Researcher: The target is a bacterial CopG family transcriptional regulator, and the site is an acidic, mostly helical surface with a hydrophobic patch.

Target sequence: MSKHEEIHEAAQRVEVPLSDYMVRLFAEELPFVDSMSRGRIYELLREHKAAGKPEITSQEELPAEIRELMDL

Starting antibody Fv: VH: EVKLVESGGDLVKPGGSLKLSCAASGFTFSSYIMSWVRQTPDKRLEWVATIKRDGSKTYYPDSVKGRFTISRDNAKNTLYLQIDSLKSEDTAIYFCARHSRSSNSFYWGQGTSVTVSS VL: DIVMTQSPATLSVTPGDRVSLSCRASQTIGRSLHWYQQKSHESPRLLIKFASTLESGIPSRFSGSGSGSDFTLSINSVEPEDVGVYYCQNGYTVPFTFGGGTKLEIK

Here is the predicted structure of the unmutated complex.
């Protein structure tokens, strides 16, 4: 059974401005991020989408604060 | 057949140190996140450490942070747990666990017993 | 930390009974809830992952349900070999916490 069939709940909640690759990355990393930082990450993703910015397709494209909070 | 065999458990005094080992076979060790989980005498289970596949990141609960160090040697298919500044509440059976990165569920080894007593 | 609360602490049953074991999380964890069985003198064994997905080799009499914060493990016809302690586990975020266990006994 493929690992891609078991997706973390956070990746399923809200349409996020992340490519399929980044969704999978987030699903594996978010469980290791404390709850305050996760809340902040979700907030920053919502702001990215609300600002009309392009979909994030790689780690290098992540806003600096998100990258720091995920220790990427 | 997936096998995880822990060793190094012992009777130690408070303030002492101990290094546990876990020999892994039956799967590609370097492809898996690994963890240690302990069971205290009251039968409660507690996750105590996780290490990413290449050893680059480690994670601990606050109860053991600063005292426990998880490490791995992928060439030897071996996981380690260094336990320093031992306390009586560290008395437990310590299980090596293969950690599913997609679910964070565990496949458990046989366990090794650590007793911390004056 | 997410506190996992299991009930009852002990469940005494007759072979053939249908039983249900409860696990409640102190915060929503979606479906990131796993169930383990620990028989006497053995290591825990994964029964169910993601609340309801039965692991390979686990008898079909075991099933799981729930999402969010309330979860149930069911055994539709208990067999003598099912004696042991059952644990639920938060797989949602660190620390990966466990419930206190439900001991299943045969009368």
């Amino acid at each position: 059974m493929s690992k891609h069939e078991e997706i973390h709940e956070a990746a399923q909640r809200v349409e996020v401005p992340l490519s399929d690759y980044m969704v999978r990355l987030f699903a594996e990393e978010l469980p290791f991020v404390d709850s305050m930082s996760r809340g902040r990450i979700y907030e920053l993703l919502r702001e990215h989408k609300a600002a009309g910015k392009p979909e994030i397709t790689s780690q290098e494209e992540l806003p600096a604060e998100i990258r720091e909070l995920m220790d990427l | 057949e997936v096998k995880l065999v822990e060793s190094g458990g012992d009777l130690v005094k408070p303030g002492g140190s101990l290094k546990l080992s876990c020999a892994a076979s039956g799967f590609t060790f370097s492809s898996y996140i690994m963890s240690w989980v302990r069971q205290t005498p009251d039968k409660r289970l507690e996750w105590v450490a996780t290490i990413k596949r290449d050893g680059s990141k480690t994670y601990y609960p606050d109860s053991v942070k600063g005292r426990f160090t998880i490490s791995r040697d992928n060439a030897k298919n071996t996981l380690y747990l260094q336990i320093d500044s031992l306390k009586s509440e560290d008395t437990a059976i310590y299980f090596c666990a293969r950690h599913s990165r997609s679910s964070n569920s565990f496949y458990w080894g046989q366990g090794t017993s650590v007793t911390v007593s004056s | 930390d997410i506190v996992m609360t299991q009930s009852p602490a002990t469940l005494s049953v007759t072979p053939g009974d249908r039983v249900s074991l409860s696990c409640r999380a102190s915060q929503t964890i979606g479906r990131s809830l796993h169930w383990y069985q620990q028989k006497s003198h053995e290591s825990p064994r994964l029964l169910i992952k993601f609340a309801s997905t039965l692991e390979s080799g686990i008898p079909s009499r075991f099933s799981g349900s729930g999402s969010g914060s309330d979860f149930t493990l069911s055994i539709n016809s208990v067999e003598p070999e099912d004696v042991g302690v059952y644990y639920c586990q938060n797989g949602y975020t660190v620390p990966f916490t466990f419930g206190g266990g439900t001991k299943l006994e045969i009368k």

Modeller: All structures and binding effects here come from computation rather than measurement. Numbering is sequential along each chain, with binder residues marked VH or VL.

Researcher: The first trial combines VH p.Lys57Met and p.Arg101Ser with VL p.Arg31Leu and p.Tyr92Pro. What happens?

Modeller: Predicted binding is far weaker, with no reliable pose. Three positive charges disappear beside target Asp71, Glu28 and Glu9, as does the ring against target His8. Poorer charge matching may contribute.

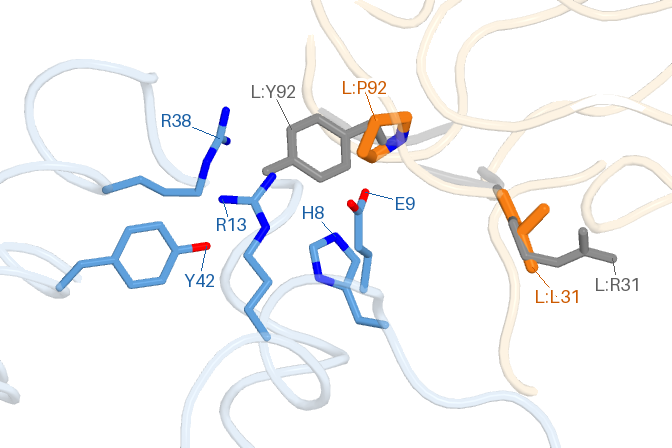
VL p.Tyr92Pro and p.Arg31Leu are overlaid on the earlier pose near target His8 and Glu9, with old side chains gray, new ones orange and target residues blue. These views use one predicted model apiece and draw its polar contacts as dashes; the text goes by what most predictions agree on, which may be fewer bonds.

Researcher: What about VH p.Lys52Leu and p.Ser103Arg with VL p.Tyr92Trp and p.Phe96Ala?

Modeller: It scores far below the current lead and cannot be placed confidently. VH Lys52 normally forms a salt bridge with target Glu29, while VL Phe96 covers target Pro31 and Phe32. Leucine lacks that charge, and alanine that reach.

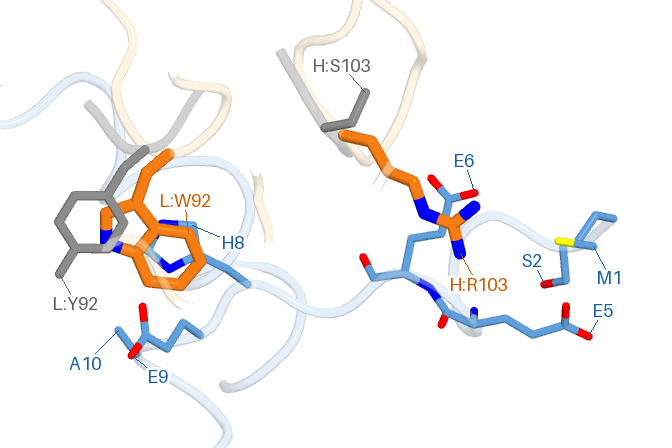
VL p.Tyr92Trp and VH p.Ser103Arg are overlaid near target Glu6 and His8.

Researcher: And VH p.Thr50Pro and p.Lys52Arg with VL p.Tyr92Ile and p.Phe96Arg?

Modeller: The predicted effect is strongly negative, and the new contacts are uncertain. VH Thr50 and VL Phe96 originally flank target Phe32; proline may distort that pocket, and arginine brings charge to a nonpolar surface.

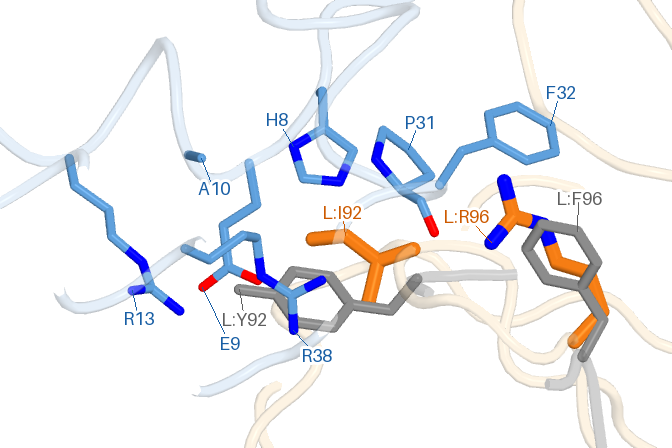
VL p.Tyr92Ile and p.Phe96Arg are overlaid near target His8, Pro31 and Phe32.

Researcher: How does VH p.Tyr59Leu fare with VL p.Gly30Gln and p.Phe50Gly?

Modeller: It greatly underperforms in silico, without a dependable pose. The rings of VH Tyr59, against target Phe32, and VL Phe50, against target Glu6, both go, so lost packing is a possible cause.

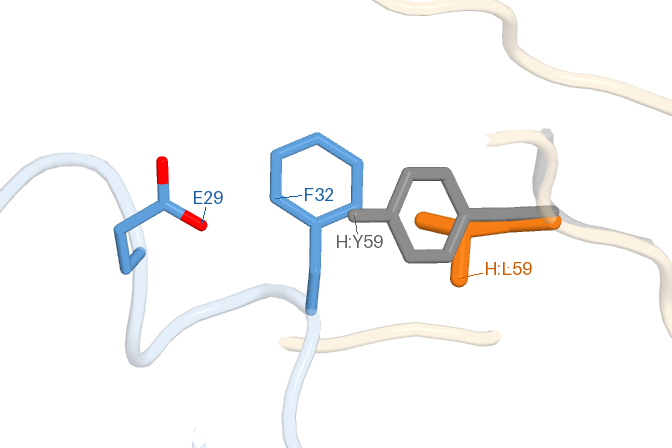
VH p.Tyr59Leu is overlaid near target Glu29 and Phe32.

Researcher: What of VL p.Tyr92Ser and p.Val94Leu, in CDR-L3?

Modeller: The modelled interaction gets much weaker, leaving no trustworthy placement. VL Val94 rests against target Phe32 and hydrogen-bonds to target Pro31, backbone to backbone. Leucine might crowd that fit, while serine gives up the ring against target His8.

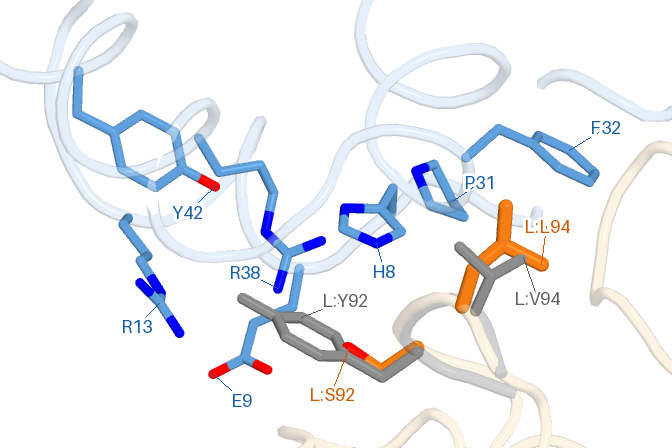
VL p.Tyr92Ser and p.Val94Leu are overlaid near target His8, Pro31 and Phe32.

Researcher: And VL p.Ile29Ser with p.Phe50Pro?

Modeller: Predicted binding is about unchanged. The pose shifts, VL position 50 trades target Glu6 for Met1, and VL position 29 stops grazing target Glu9. VL Lys49 loses its salt bridge to target Glu6, suggesting this edge is adaptable.

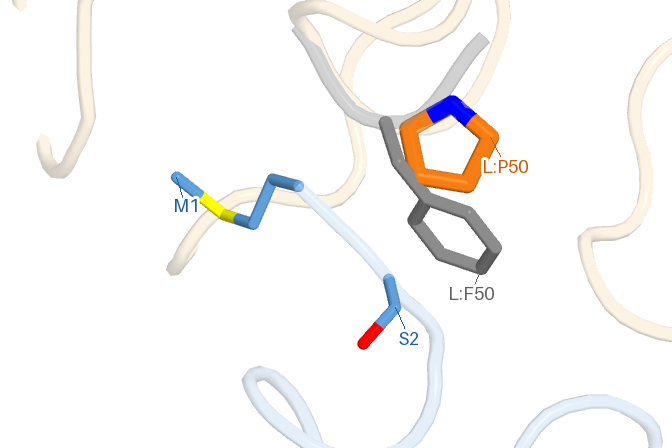
VL p.Phe50Pro appears in the new pose near target Met1 and Ser2.

Researcher: What comes of VH p.Arg101Glu with VL p.Gly30Leu, p.Phe50Asp and p.Tyr92His?

Modeller: It scores roughly level with the current lead. In a shifted pose, VL Leu30 meets target Glu9 and VL His92 hydrogen-bonds to target Arg38, perhaps offsetting the lost VL contacts with target Glu6. VH position 101 still only brushes target Glu28.

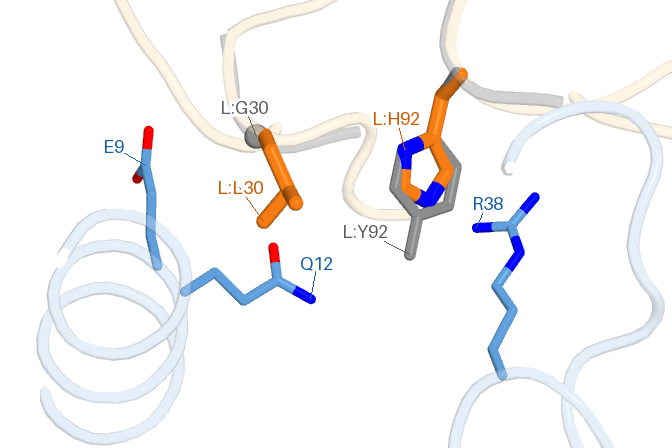
VL p.Tyr92His and p.Gly30Leu appear in the new pose near target Arg38 and Glu9.

Researcher: How about VH p.Ser102Arg with VL p.Ile29Pro?

Modeller: Predicted binding is weaker. Neither new residue holds a steady contact, and target Glu6 loses both its hydrogen bond from VH Ser102 and its salt bridge with VL Lys49. Arginine may be too bulky here, though the proline could also matter.

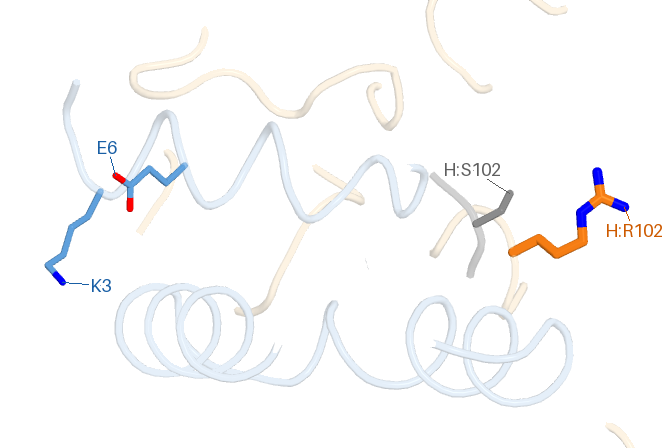
VH p.Ser102Arg is shown near target Lys3 and Glu6.

Researcher: And VH p.Thr50Ile, p.Lys52Glu and p.His99Met with VL p.Phe96Trp?

Modeller: This scores far below the current lead, with its placement unresolved. All four original residues border target Phe32, so larger replacements may crowd it. VH Glu52 could also repel target Glu29, the lysine's partner.

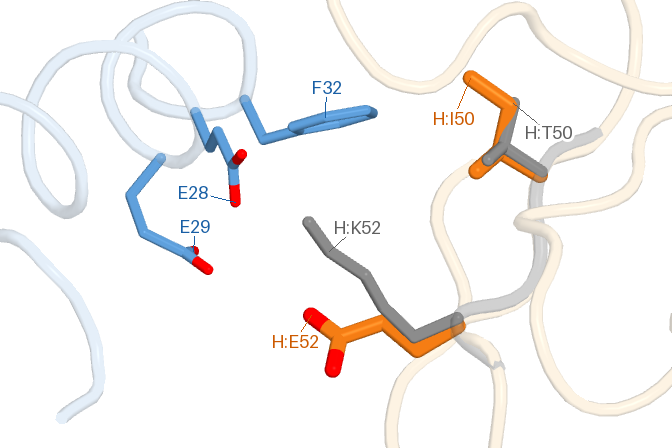
VH p.Lys52Glu and p.Thr50Ile are overlaid near target Glu29 and Phe32.

Researcher: What follows from VH p.Tyr59Trp, p.Arg101Ser and p.Asn104Leu with VL p.Phe96Leu?

Modeller: It underperforms in silico. Three replacements reshape the surroundings of target Phe32, and the serine removes a charge near target Glu28. Without a reliable pose, the cause stays open.

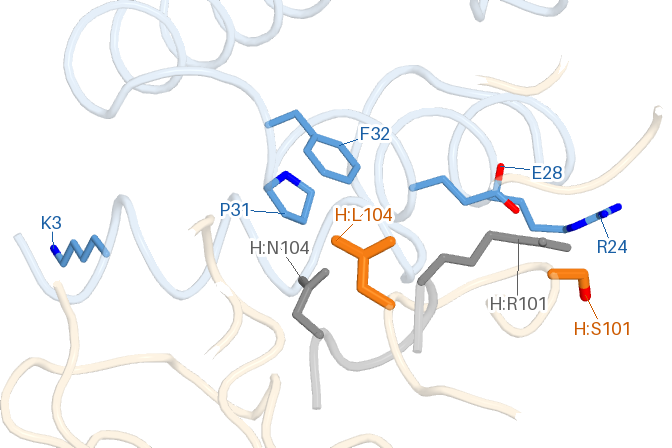
VH p.Asn104Leu and p.Arg101Ser are shown near target Glu28, Pro31 and Phe32.

Researcher: And VH p.Lys52Val with p.Tyr59Phe?

Modeller: The predicted effect is strongly negative, and no clear pose emerges. Phenylalanine retains a ring for target Phe32, whereas valine cannot form a salt bridge with target Glu29. That makes losing the lysine the likelier cause, though it is not isolated.

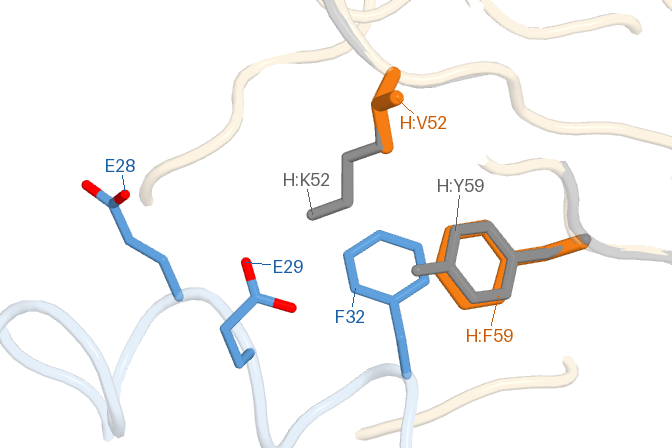
VH p.Lys52Val and p.Tyr59Phe are overlaid near target Glu29 and Phe32.

Researcher: What do VL p.Thr28Leu and p.Phe50Leu do?

Modeller: The predicted effect is about neutral, so the starting design remains the current lead. VL position 28 stays off the interface, and VL Leu50 takes over the packing against target Glu6. The VL Lys49 salt bridge again seems dispensable.

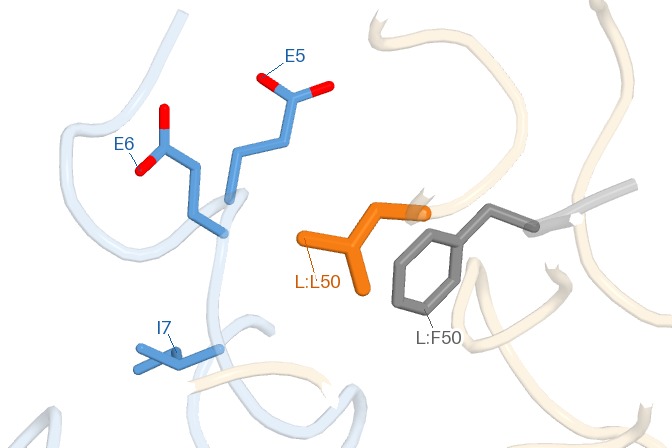
VL p.Phe50Leu is shown near target Glu5, Glu6 and Ile7.

Researcher: How about VH p.Ser31Asp, p.Asp54Leu, p.Ser102Gly and p.Ser103Thr?

Modeller: Predicted binding is stronger, and all four enter the current lead. VH position 102 swaps its hydrogen bond to target Glu6 for a backbone one to target Glu28, which VH Thr103 now grazes. VH Ile33 gains packing against target Phe32 as VH Lys52 loses it, VH Asn104 bonds to the backbone of target Ala27, and the VL Lys49 salt bridge goes. Glycine's flexibility may let CDR-H3 settle differently, but no replacement is isolated. VH positions 31 and 54 have no steady contact before or after.

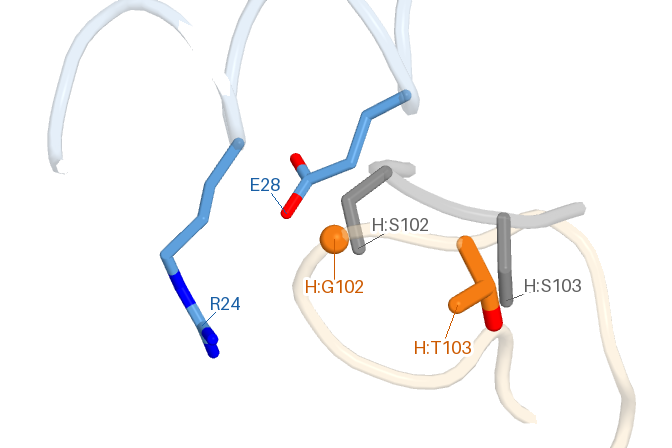
VH p.Ser102Gly and p.Ser103Thr appear in the new pose near target Arg24 and Glu28.

Researcher: And VH p.Asn104Ser with p.Phe106Leu?

Modeller: The pair outperforms the current lead in silico and is carried forward. VH Ser104 gives up asparagine's hydrogen bonds to the backbone of target Ala27 and Glu28, while VH position 106 stays out of contact. VH Ile33 gains packing against target Glu28, so smaller side chains may allow a closer fit.

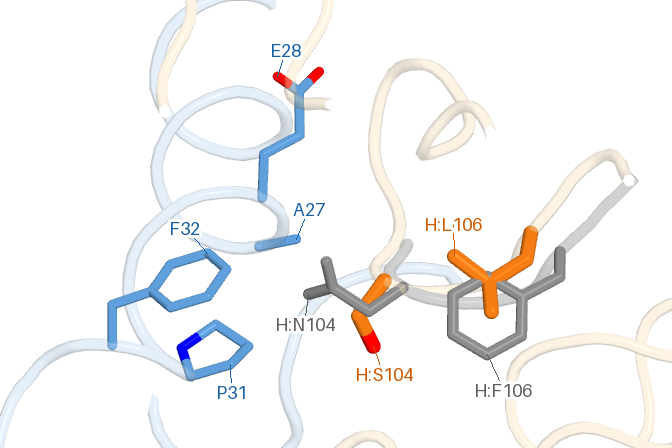
VH p.Asn104Ser and p.Phe106Leu are shown with target Ala27, Glu28 and Pro31.

Researcher: What about VH p.Ser100Gln with VL p.Ser32Thr and p.Thr93Leu?

Modeller: The modelled interaction gets stronger, and all three are kept. VL Leu93 exchanges a hydrogen bond to the backbone of target Pro31 for glancing contacts with target Pro31, Val33, Asp34 and Arg38. VL position 32 stops brushing target His8, and VH position 100 still only skims target Glu28. These contacts do not explain the gain.

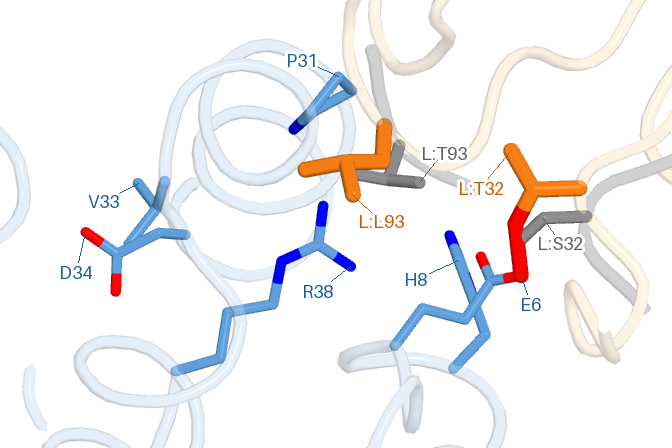
VL p.Thr93Leu and p.Ser32Thr are shown near target His8, Pro31 and Arg38.

Researcher: And VH p.Lys57Leu with p.Gly102Leu?

Modeller: It scores far below the current lead. VH Leu57 still lies against target Asp71, and VH Leu102 keeps the backbone bond while adding packing against target Tyr21, Arg24 and Leu25. However, the pose shifts: VH Arg101 loses a salt bridge with target Glu28, and VH Lys52 a hydrogen bond to the backbone of target Met70. The added packing apparently cannot repay those polar losses.

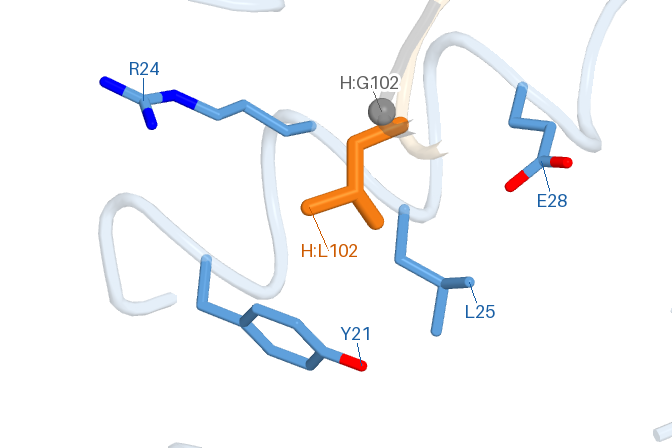
VH p.Gly102Leu appears in the new pose near target Tyr21, Arg24, Leu25 and Glu28.

Researcher: Which design is best overall?

Modeller: The one carrying VH p.Ser31Asp, p.Asp54Leu, p.Ser100Gln, p.Ser102Gly, p.Ser103Thr, p.Asn104Ser and p.Phe106Leu, with VL p.Ser32Thr and p.Thr93Leu. Its predicted binding is far stronger than the starting design's, with a confidently modelled interface.

Its sequence: VH: EVKLVESGGDLVKPGGSLKLSCAASGFTFSDYIMSWVRQTPDKRLEWVATIKRLGSKTYYPDSVKGRFTISRDNAKNTLYLQIDSLKSEDTAIYFCARHQRGTSSLYWGQGTSVTVSS VL: DIVMTQSPATLSVTPGDRVSLSCRASQTIGRTLHWYQQKSHESPRLLIKFASTLESGIPSRFSGSGSGSDFTLSINSVEPEDVGVYYCQNGYLVPFTFGGGTKLEIK

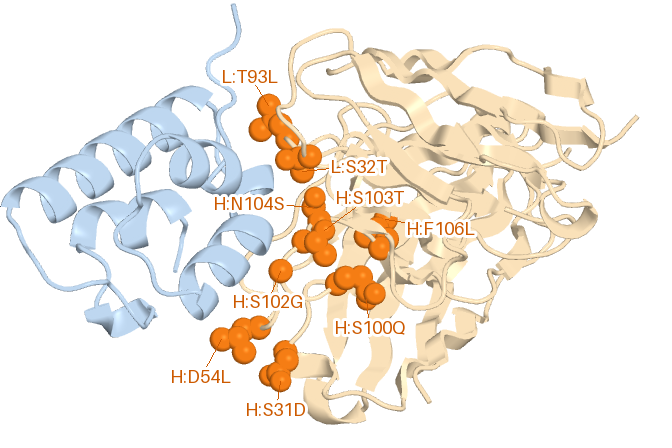
The whole final complex shows the target in pale blue and the binder in pale orange, with side chains that differ from the start as orange spheres.

Researcher: What does this target want from a binder?

Modeller: The predictions favor a snug pocket around target Pro31 and Phe32: aromatic rings at VH Tyr59 and VL Phe96, and compact branched residues at VH Ile33, VH Thr50 and VL Val94. They also favor positive charges facing target Glu28 and Glu29, supplied by VH Lys52, Arg53 and Arg101, and small CDR-H3 residues such as VH Gly102 and Ser104. VL position 50 tolerates several side chains.

They argue against bulk at VH position 102, replacing VH Lys52 and reshaping the pocket. Because every trial combines replacements, these preferences remain inferences.